Biochemist: Which surface of ribonuclease P protein component 2 does this nanobody cover?

Target: MDKPRTLPPTLREKHRYIVFEIISEEPIEYEEFSKSVWLACLSFLGELKTSESEIKIIKNLFNPRTQQGVIRCRNDATEHVRAALSFITKIGEKNVIIKVLGITGTISSAKRKYLGFTDLSNFERLGEEE

Starting binder: QVQLQESGGGLVQAGGSLRLSCAASGRISNIRYMGWYRQAPGKERELVATITSTGYTNYADSVRGRFTIARDNAKNTVYLQMNSLNPEDTAVYYCNALARYYGGPGYRDYWGQGTQVTVSS

Computed backbone of the complex, before any changes:
Amino acid sequence: MDKPRTLPPTLREKHRYIVFEIISEEPIEYEEFSKSVWLACLSFLGELKTSESEIKIIKNLFNPRTQQGVIRCRNDATEHVRAALSFITKIGEKNVIIKVLGITGTISSAKRKYLGFTDLSNFERLGEEE
Amino acid sequence: QVQLQESGGGLVQAGGSLRLSCAASGRISNIRYMGWYRQAPGKERELVATITSTGYTNYADSVRGRFTIARDNAKNTVYLQMNSLNPEDTAVYYCNALARYYGGPGYRDYWGQGTQVTVSS
């Protein structure tokens, strides 16, 4: 490593937000999903890399009805976390597929683009469509 | 984008049965699941039952064993068979569909206008 620190702090430690949907015959509970994600990351990446990835399965963005939610991680860990998610094919006795809907730089973008939240114009668009 | 029409409500004596129907129309390919909620006077709307497109069902504890939800995917219709009704089941029953918003990956709730179910003692 011969490159010194040259980036501003705000560019060095950015997070990314992986937006997912759980495809399964039975709905998966947050705690079951969270445990499976952690086990998959530990198995695929090892303890050190998992710790460095700053992974958080954001509980208040998990919707048990839609089976969608958000996993935060470091920007340099997104591909590794996506790979770990792809190895999850069972949670408990339930067959699952974890579909990555997209990756965003902010929670606001994740909500707006993928989770069905709307901005200030939501009411106007519903009125025009409905 | 999704329109829901309920039918089958009415007045029934305690211990009786009713079958509710809800037909979905419009952009029905966007529907992930359908279900029934109910709202009694002075209470908040509460879940009764849901069914996914793959047939997985979920029931509120207060109706489990007495109510059965079924879905006819070809007709985009959900049914709620309500048995062993008691006066506490009296409410306006609303059909619900969870469907994609503007064709994107996000979901929104769509609601019917509701149908009254009244269970007399």

Structural biologist: A largely polar patch: the target's loop residues E26, P27, R65 and T66, strand residues E21, Q67 and Q68, and helical Y114. Numbering is sequential along each chain, without an antibody scheme. All structures and outcomes here are computed predictions about the interface, not measurements.

Biochemist: Would you expect Y56→G to destabilise the complex?

Structural biologist: Yes, it is likely destabilised. In CDR2, the binder's Y56 rests against target E26 and P27. Glycine gives no reliable pose, plausibly because it removes the ring and loosens the backbone.

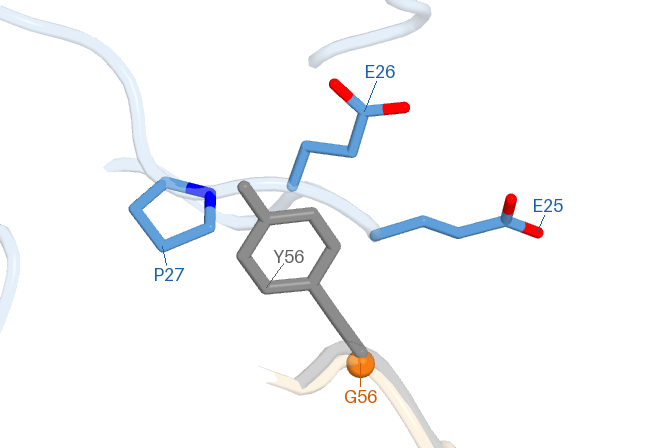
Y56→G overlaid on the earlier pose, with the old side chain gray, the new residue orange and target E25, E26 and P27 blue. The close-ups each come from a single predicted structure, whose polar contacts are dashed; only those that persist from model to model count as bonds in the text.

Biochemist: Can I order R108→H without worrying about losing binding?

Structural biologist: No, binding likely drops. R108 in CDR3 only grazes target G116 and F117, yet histidine leaves the pose uncertain. Such faint contacts don't explain the loss.

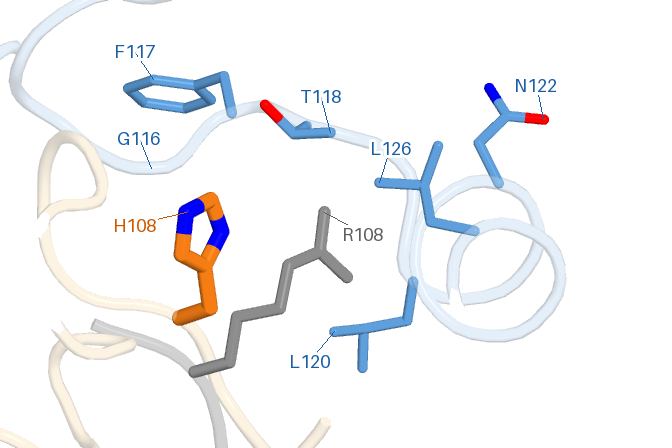
R108→H near target G116 and F117.

Biochemist: Is Y56→V + D109→E something I'd regret ordering?

Structural biologist: Probably; predicted binding worsens, with no dependable pose. Valine removes the ring beside target E26 and P27, while the longer glutamate may misalign CDR3's salt bridge to target R65. Either could be responsible.

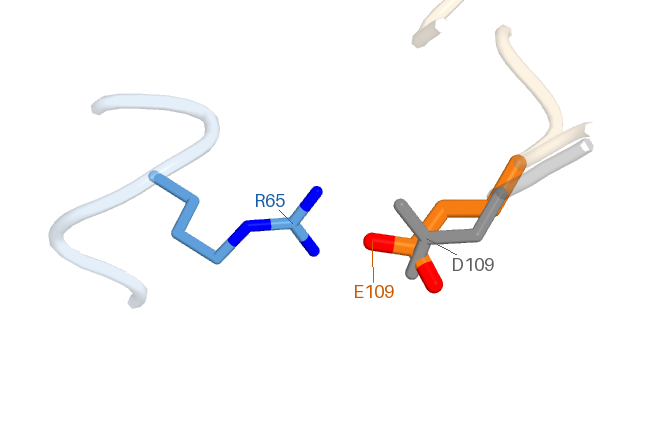
D109→E overlaid on the earlier pose beside target R65.

Biochemist: Does Y33→L + Y107→E sacrifice binding strength?

Structural biologist: Yes, predicted strength falls. Y33 in CDR1 lies against target R65, and Y107 in CDR3 against target T66 and Q68. Both rings go at once, and the variant cannot be placed reliably.

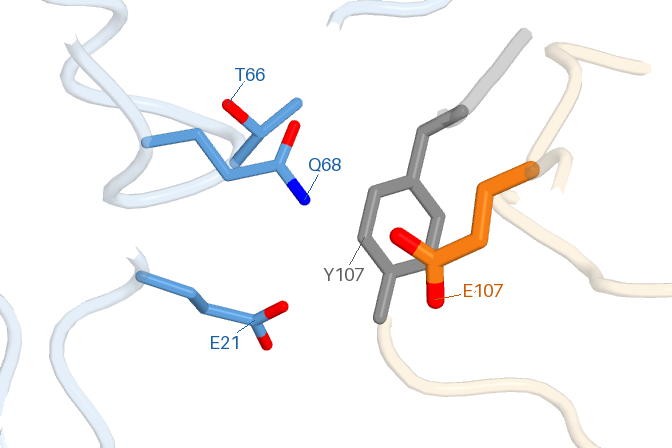
Y107→E overlaid on the earlier pose near target E21, T66 and Q68.

Biochemist: Does Y107→D strengthen or weaken the complex?

Structural biologist: It likely weakens it, and no clear pose emerges. Aspartate probably cannot cover target T66 and Q68 as tyrosine does, and target E21 may repel it. The starting sequence remains the best design so far.

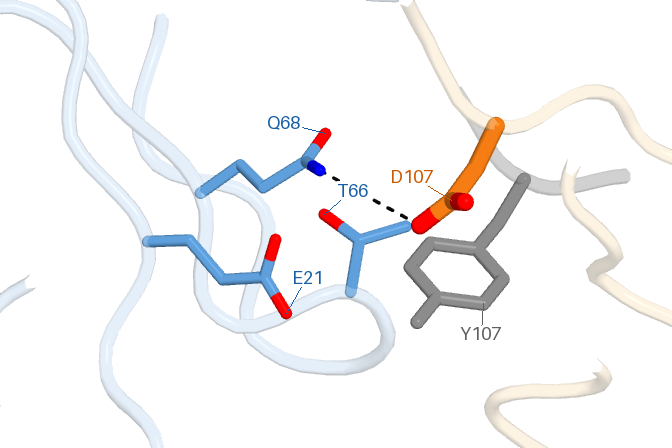
Y107→D near target E21, T66 and Q68.

Biochemist: Were the binder to carry R32→K + Y33→L, how would it fare?

Structural biologist: Likely better, so both CDR1 changes carry forward. Lysine keeps arginine's salt bridge to target E21 and hydrogen bond to the T66 backbone, but loses the Q67 contact. Leucine takes over against target R65. Elsewhere, binder T54 gains a hydrogen bond to the target's E25 backbone, and binder P105 leaves target L101. The fit may be better overall, but neither change earns the credit alone.

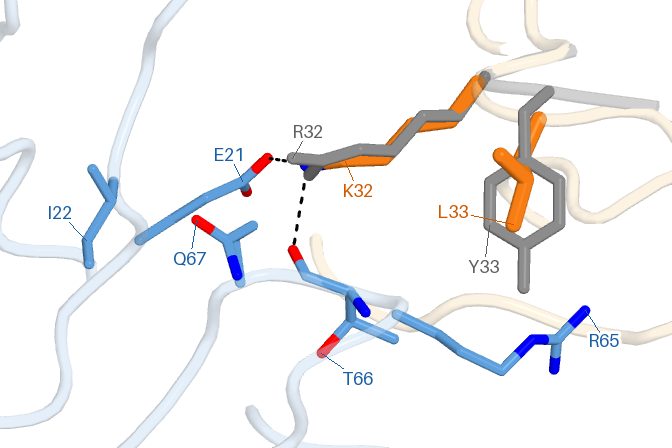
R32→K + Y33→L near target E21, R65 and T66, with the old binder overlaid on the new pose.

Biochemist: Would you expect Y56→R + Y107→R to destabilise that new complex?

Structural biologist: Yes, the predicted loss is large, with no trustworthy pose. Binder Y56 covers target E26 and P27, and binder Y107 now hydrogen-bonds to target E21. Arginines complement those acids in charge, but may not reproduce the rings' fit.

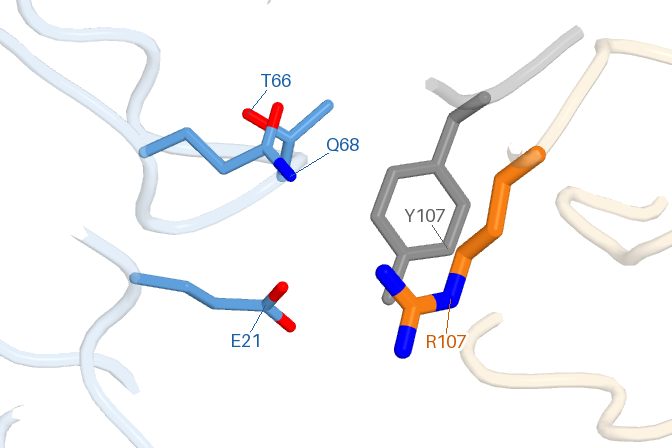
Y107→R overlaid on the earlier pose near target E21, T66 and Q68.

Biochemist: Can I order T52→D + Y107→L without risking binding?

Structural biologist: No, binding likely drops sharply, and the pose is unresolved. T52 in CDR2 just brushes target E25, where aspartate may be repelled. Leucine also cannot supply tyrosine's hydrogen bond to target E21.

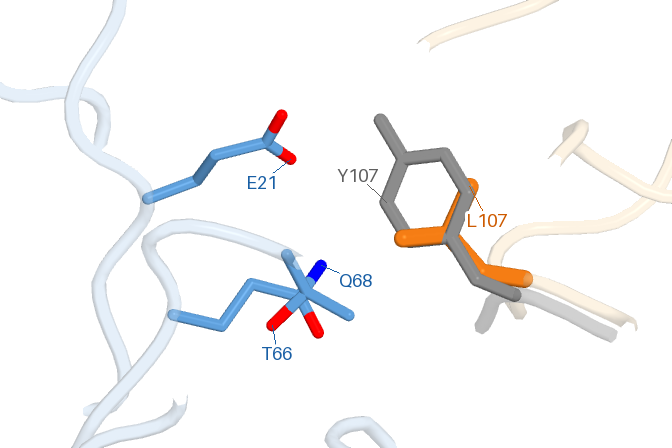
Y107→L overlaid on the earlier pose near target E21, T66 and Q68.

Biochemist: Would I regret ordering T52→W?

Structural biologist: No, predicted binding improves, making this the best design so far. Where threonine hardly reaches target E25, tryptophan spreads across E25, E26, P27 and Q67, and the pose shifts. Its broad ring probably suits proline and the carbon stretches of those polar side chains.

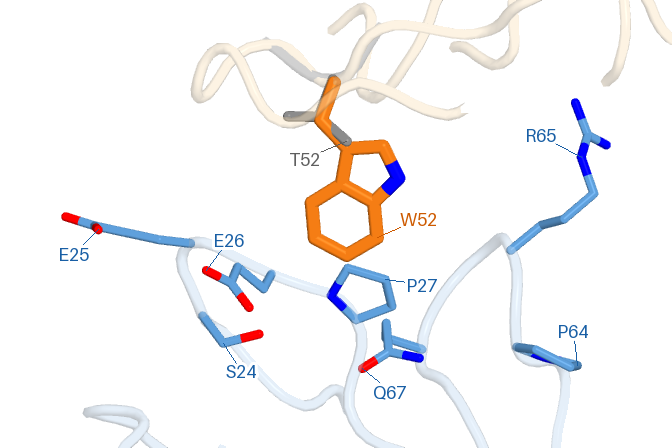
T52→W near target E25, E26, P27 and Q67, with the old binder overlaid on the new pose.

Biochemist: Does N58→D + Y101→R sacrifice binding strength?

Structural biologist: No, predicted strength improves, and both changes are kept. In CDR3, Y101 has no steady partner, whereas arginine hydrogen-bonds to the target's G116 backbone. CDR2 position 58 makes no lasting contact either way. Binder P105 gains contact with target Y114, while binder K32 loses one with Q67. The new bond plausibly helps, though this step doesn't isolate it.

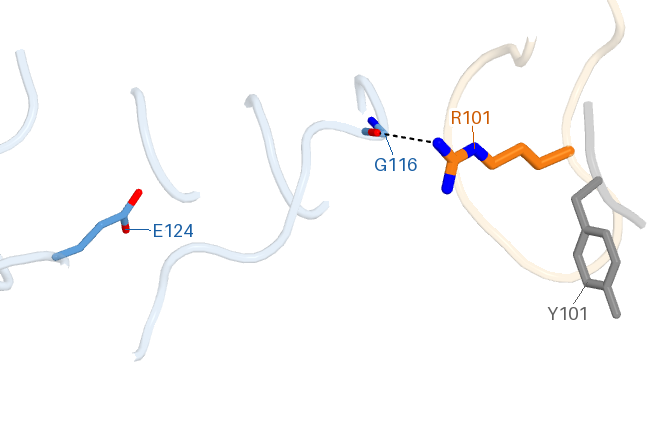
Y101→R near target G116 and E124.

Biochemist: Does L33→P + T54→A strengthen or weaken the complex?

Structural biologist: It likely weakens it greatly. Proline scarcely reaches target R65, which leucine leans on. Alanine in CDR2 still meets target E25 but lacks the hydroxyl for bonding to its backbone. Binder R101 also loses its bond to target G116. New hydrogen bonds from binder K32 to the target backbone at I22 and T66 apparently cannot compensate.

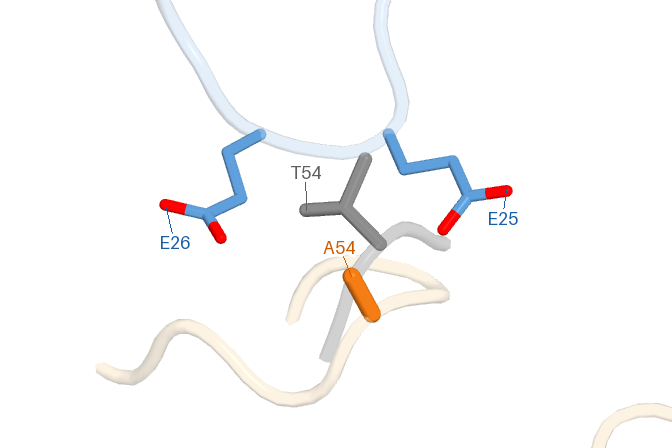
T54→A near target E25 and E26, with the old binder overlaid on the new pose.

Biochemist: With P105→W + Y107→K, how would the binder compare with the best design so far?

Structural biologist: Likely far worse. P105 in CDR3 nestles against target K113, Y114 and G116; tryptophan keeps only Y114. Lysine forms a salt bridge to target E21 and a hydrogen bond to the T66 backbone, but loses Q68. The pose shifts, parting binder K32 from target T66 and binder R101 from target G116. The lost fit seems to outweigh the added charge pair.

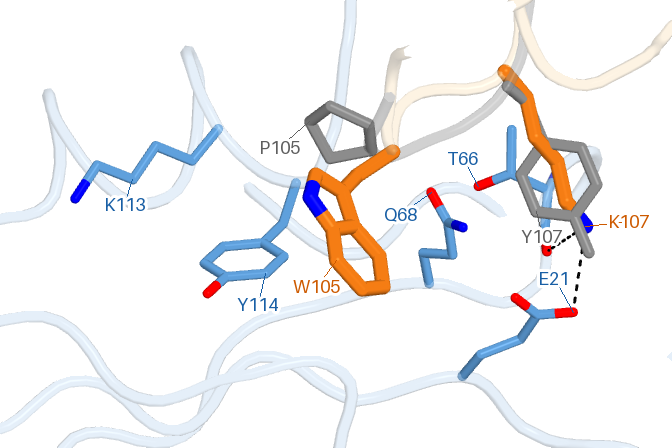
P105→W + Y107→K near target E21, T66 and Y114, with the old binder overlaid on the new pose.

Biochemist: Would you expect W52→L + R101→Y to destabilise the complex?

Structural biologist: Yes, likely by a lot. Of tryptophan's target partners, leucine retains only P27. Restoring tyrosine trades the bond to target G116 for glancing contact with R125 and E129. The pose shifts, and binder K32 and P105 gain hydrogen bonds to target T66 and Q68 respectively, apparently too little to offset the losses.

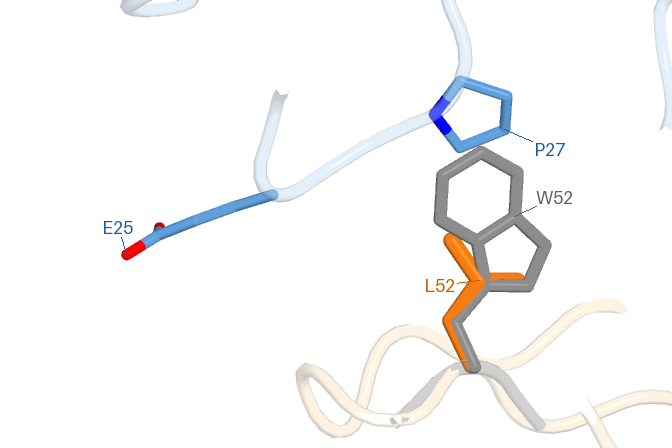
W52→L near target E25 and P27, with the old binder overlaid on the new pose.

Biochemist: Can I order K32→N + R100→K without worrying?

Structural biologist: No, binding likely falls steeply. Asparagine gives up lysine's contact with target T66 and merely skims R65. CDR3 position 100 keeps its salt bridge to target E21, but binder W52 loses target E25 and E26, so the damage may be partly indirect.

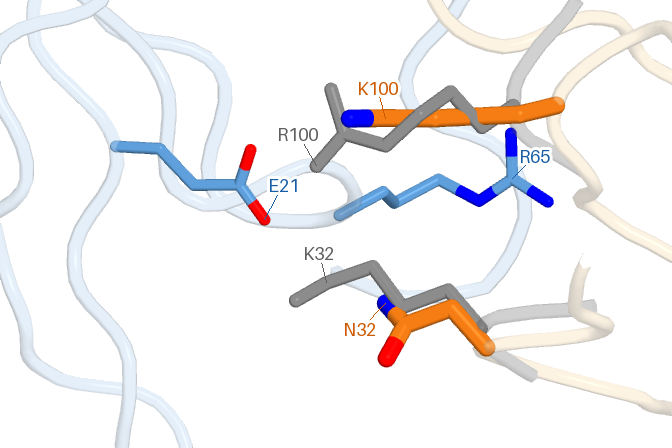
K32→N + R100→K near target E21 and R65, with the old binder overlaid on the new pose.

Biochemist: Is Y56→H + D109→N an order I'd regret?

Structural biologist: Probably; predicted binding is much worse, without a convincing pose. Histidine offers target E26 and P27 a smaller ring, and asparagine removes the charge that pairs with target R65. Their effects can't be separated here.

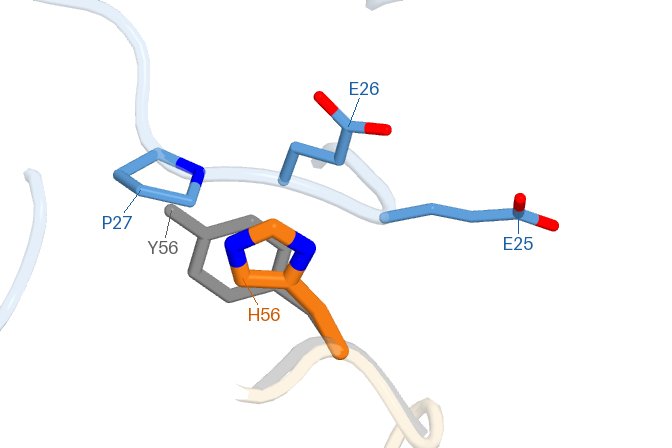
Y56→H overlaid on the earlier pose near target E25, E26 and P27.

Biochemist: Does W52→M + L98→Q sacrifice binding strength?

Structural biologist: Yes, a large loss is predicted, and the binder's placement is uncertain. Methionine lacks tryptophan's flat face for the target's E25–P27 loop. L98 in CDR3 sits against target R65 and T66, where polar glutamine may fit less well.

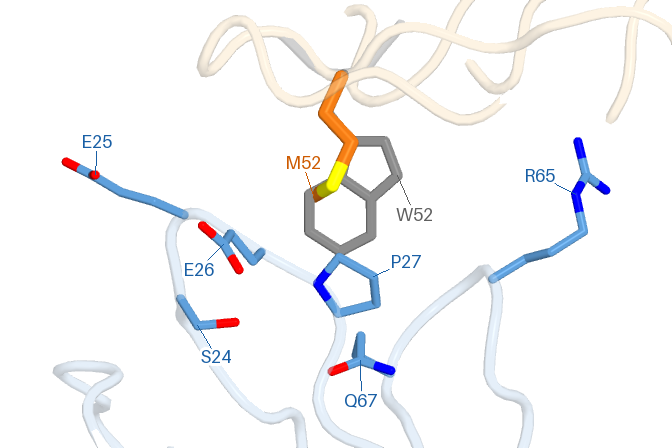
W52→M overlaid on the earlier pose near target E25, E26, P27 and Q67.

Biochemist: Which design is best overall?

Structural biologist: The one carrying R32→K + Y33→L + T52→W + N58→D + Y101→R. It is predicted to bind far better than the start, with a confidently modelled interface.

Final binder: QVQLQESGGGLVQAGGSLRLSCAASGRISNIKLMGWYRQAPGKERELVATIWSTGYTDYADSVRGRFTIARDNAKNTVYLQMNSLNPEDTAVYYCNALARRYGGPGYRDYWGQGTQVTVSS

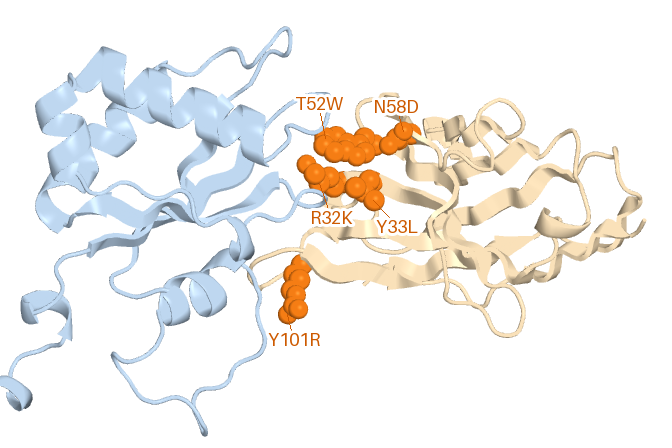
The final complex, with the target pale blue, the binder pale orange and side chains that differ from the start as orange spheres.

Biochemist: What does this target want from a binder?

Structural biologist: The predictions favor broad aromatic rings: binder W52 and Y56 over the target loop around P27, and binder Y107 across target E21, T66 and Q68. Single changes support each of these positions.

The other preferences rest mostly on contacts and paired changes. Target R65 is met by the binder's acidic D109, hydrogen-bonding N96 and nonpolar L33 and L98. The binder's long K32 side chain lies against target T66, and its positive R100 pairs with target E21. Hydrogen-bond donors at binder T54 and R101 reach the target backbone, while compact P105 fits beside target Y114.

The predictions disfavor replacing the rings at binder 52, 56 and 107, even with a complementary charge in the pairs tried. They also caution against histidine at 108, and against combinations that put proline at 33, bulk at 105 or a neutral residue at 109.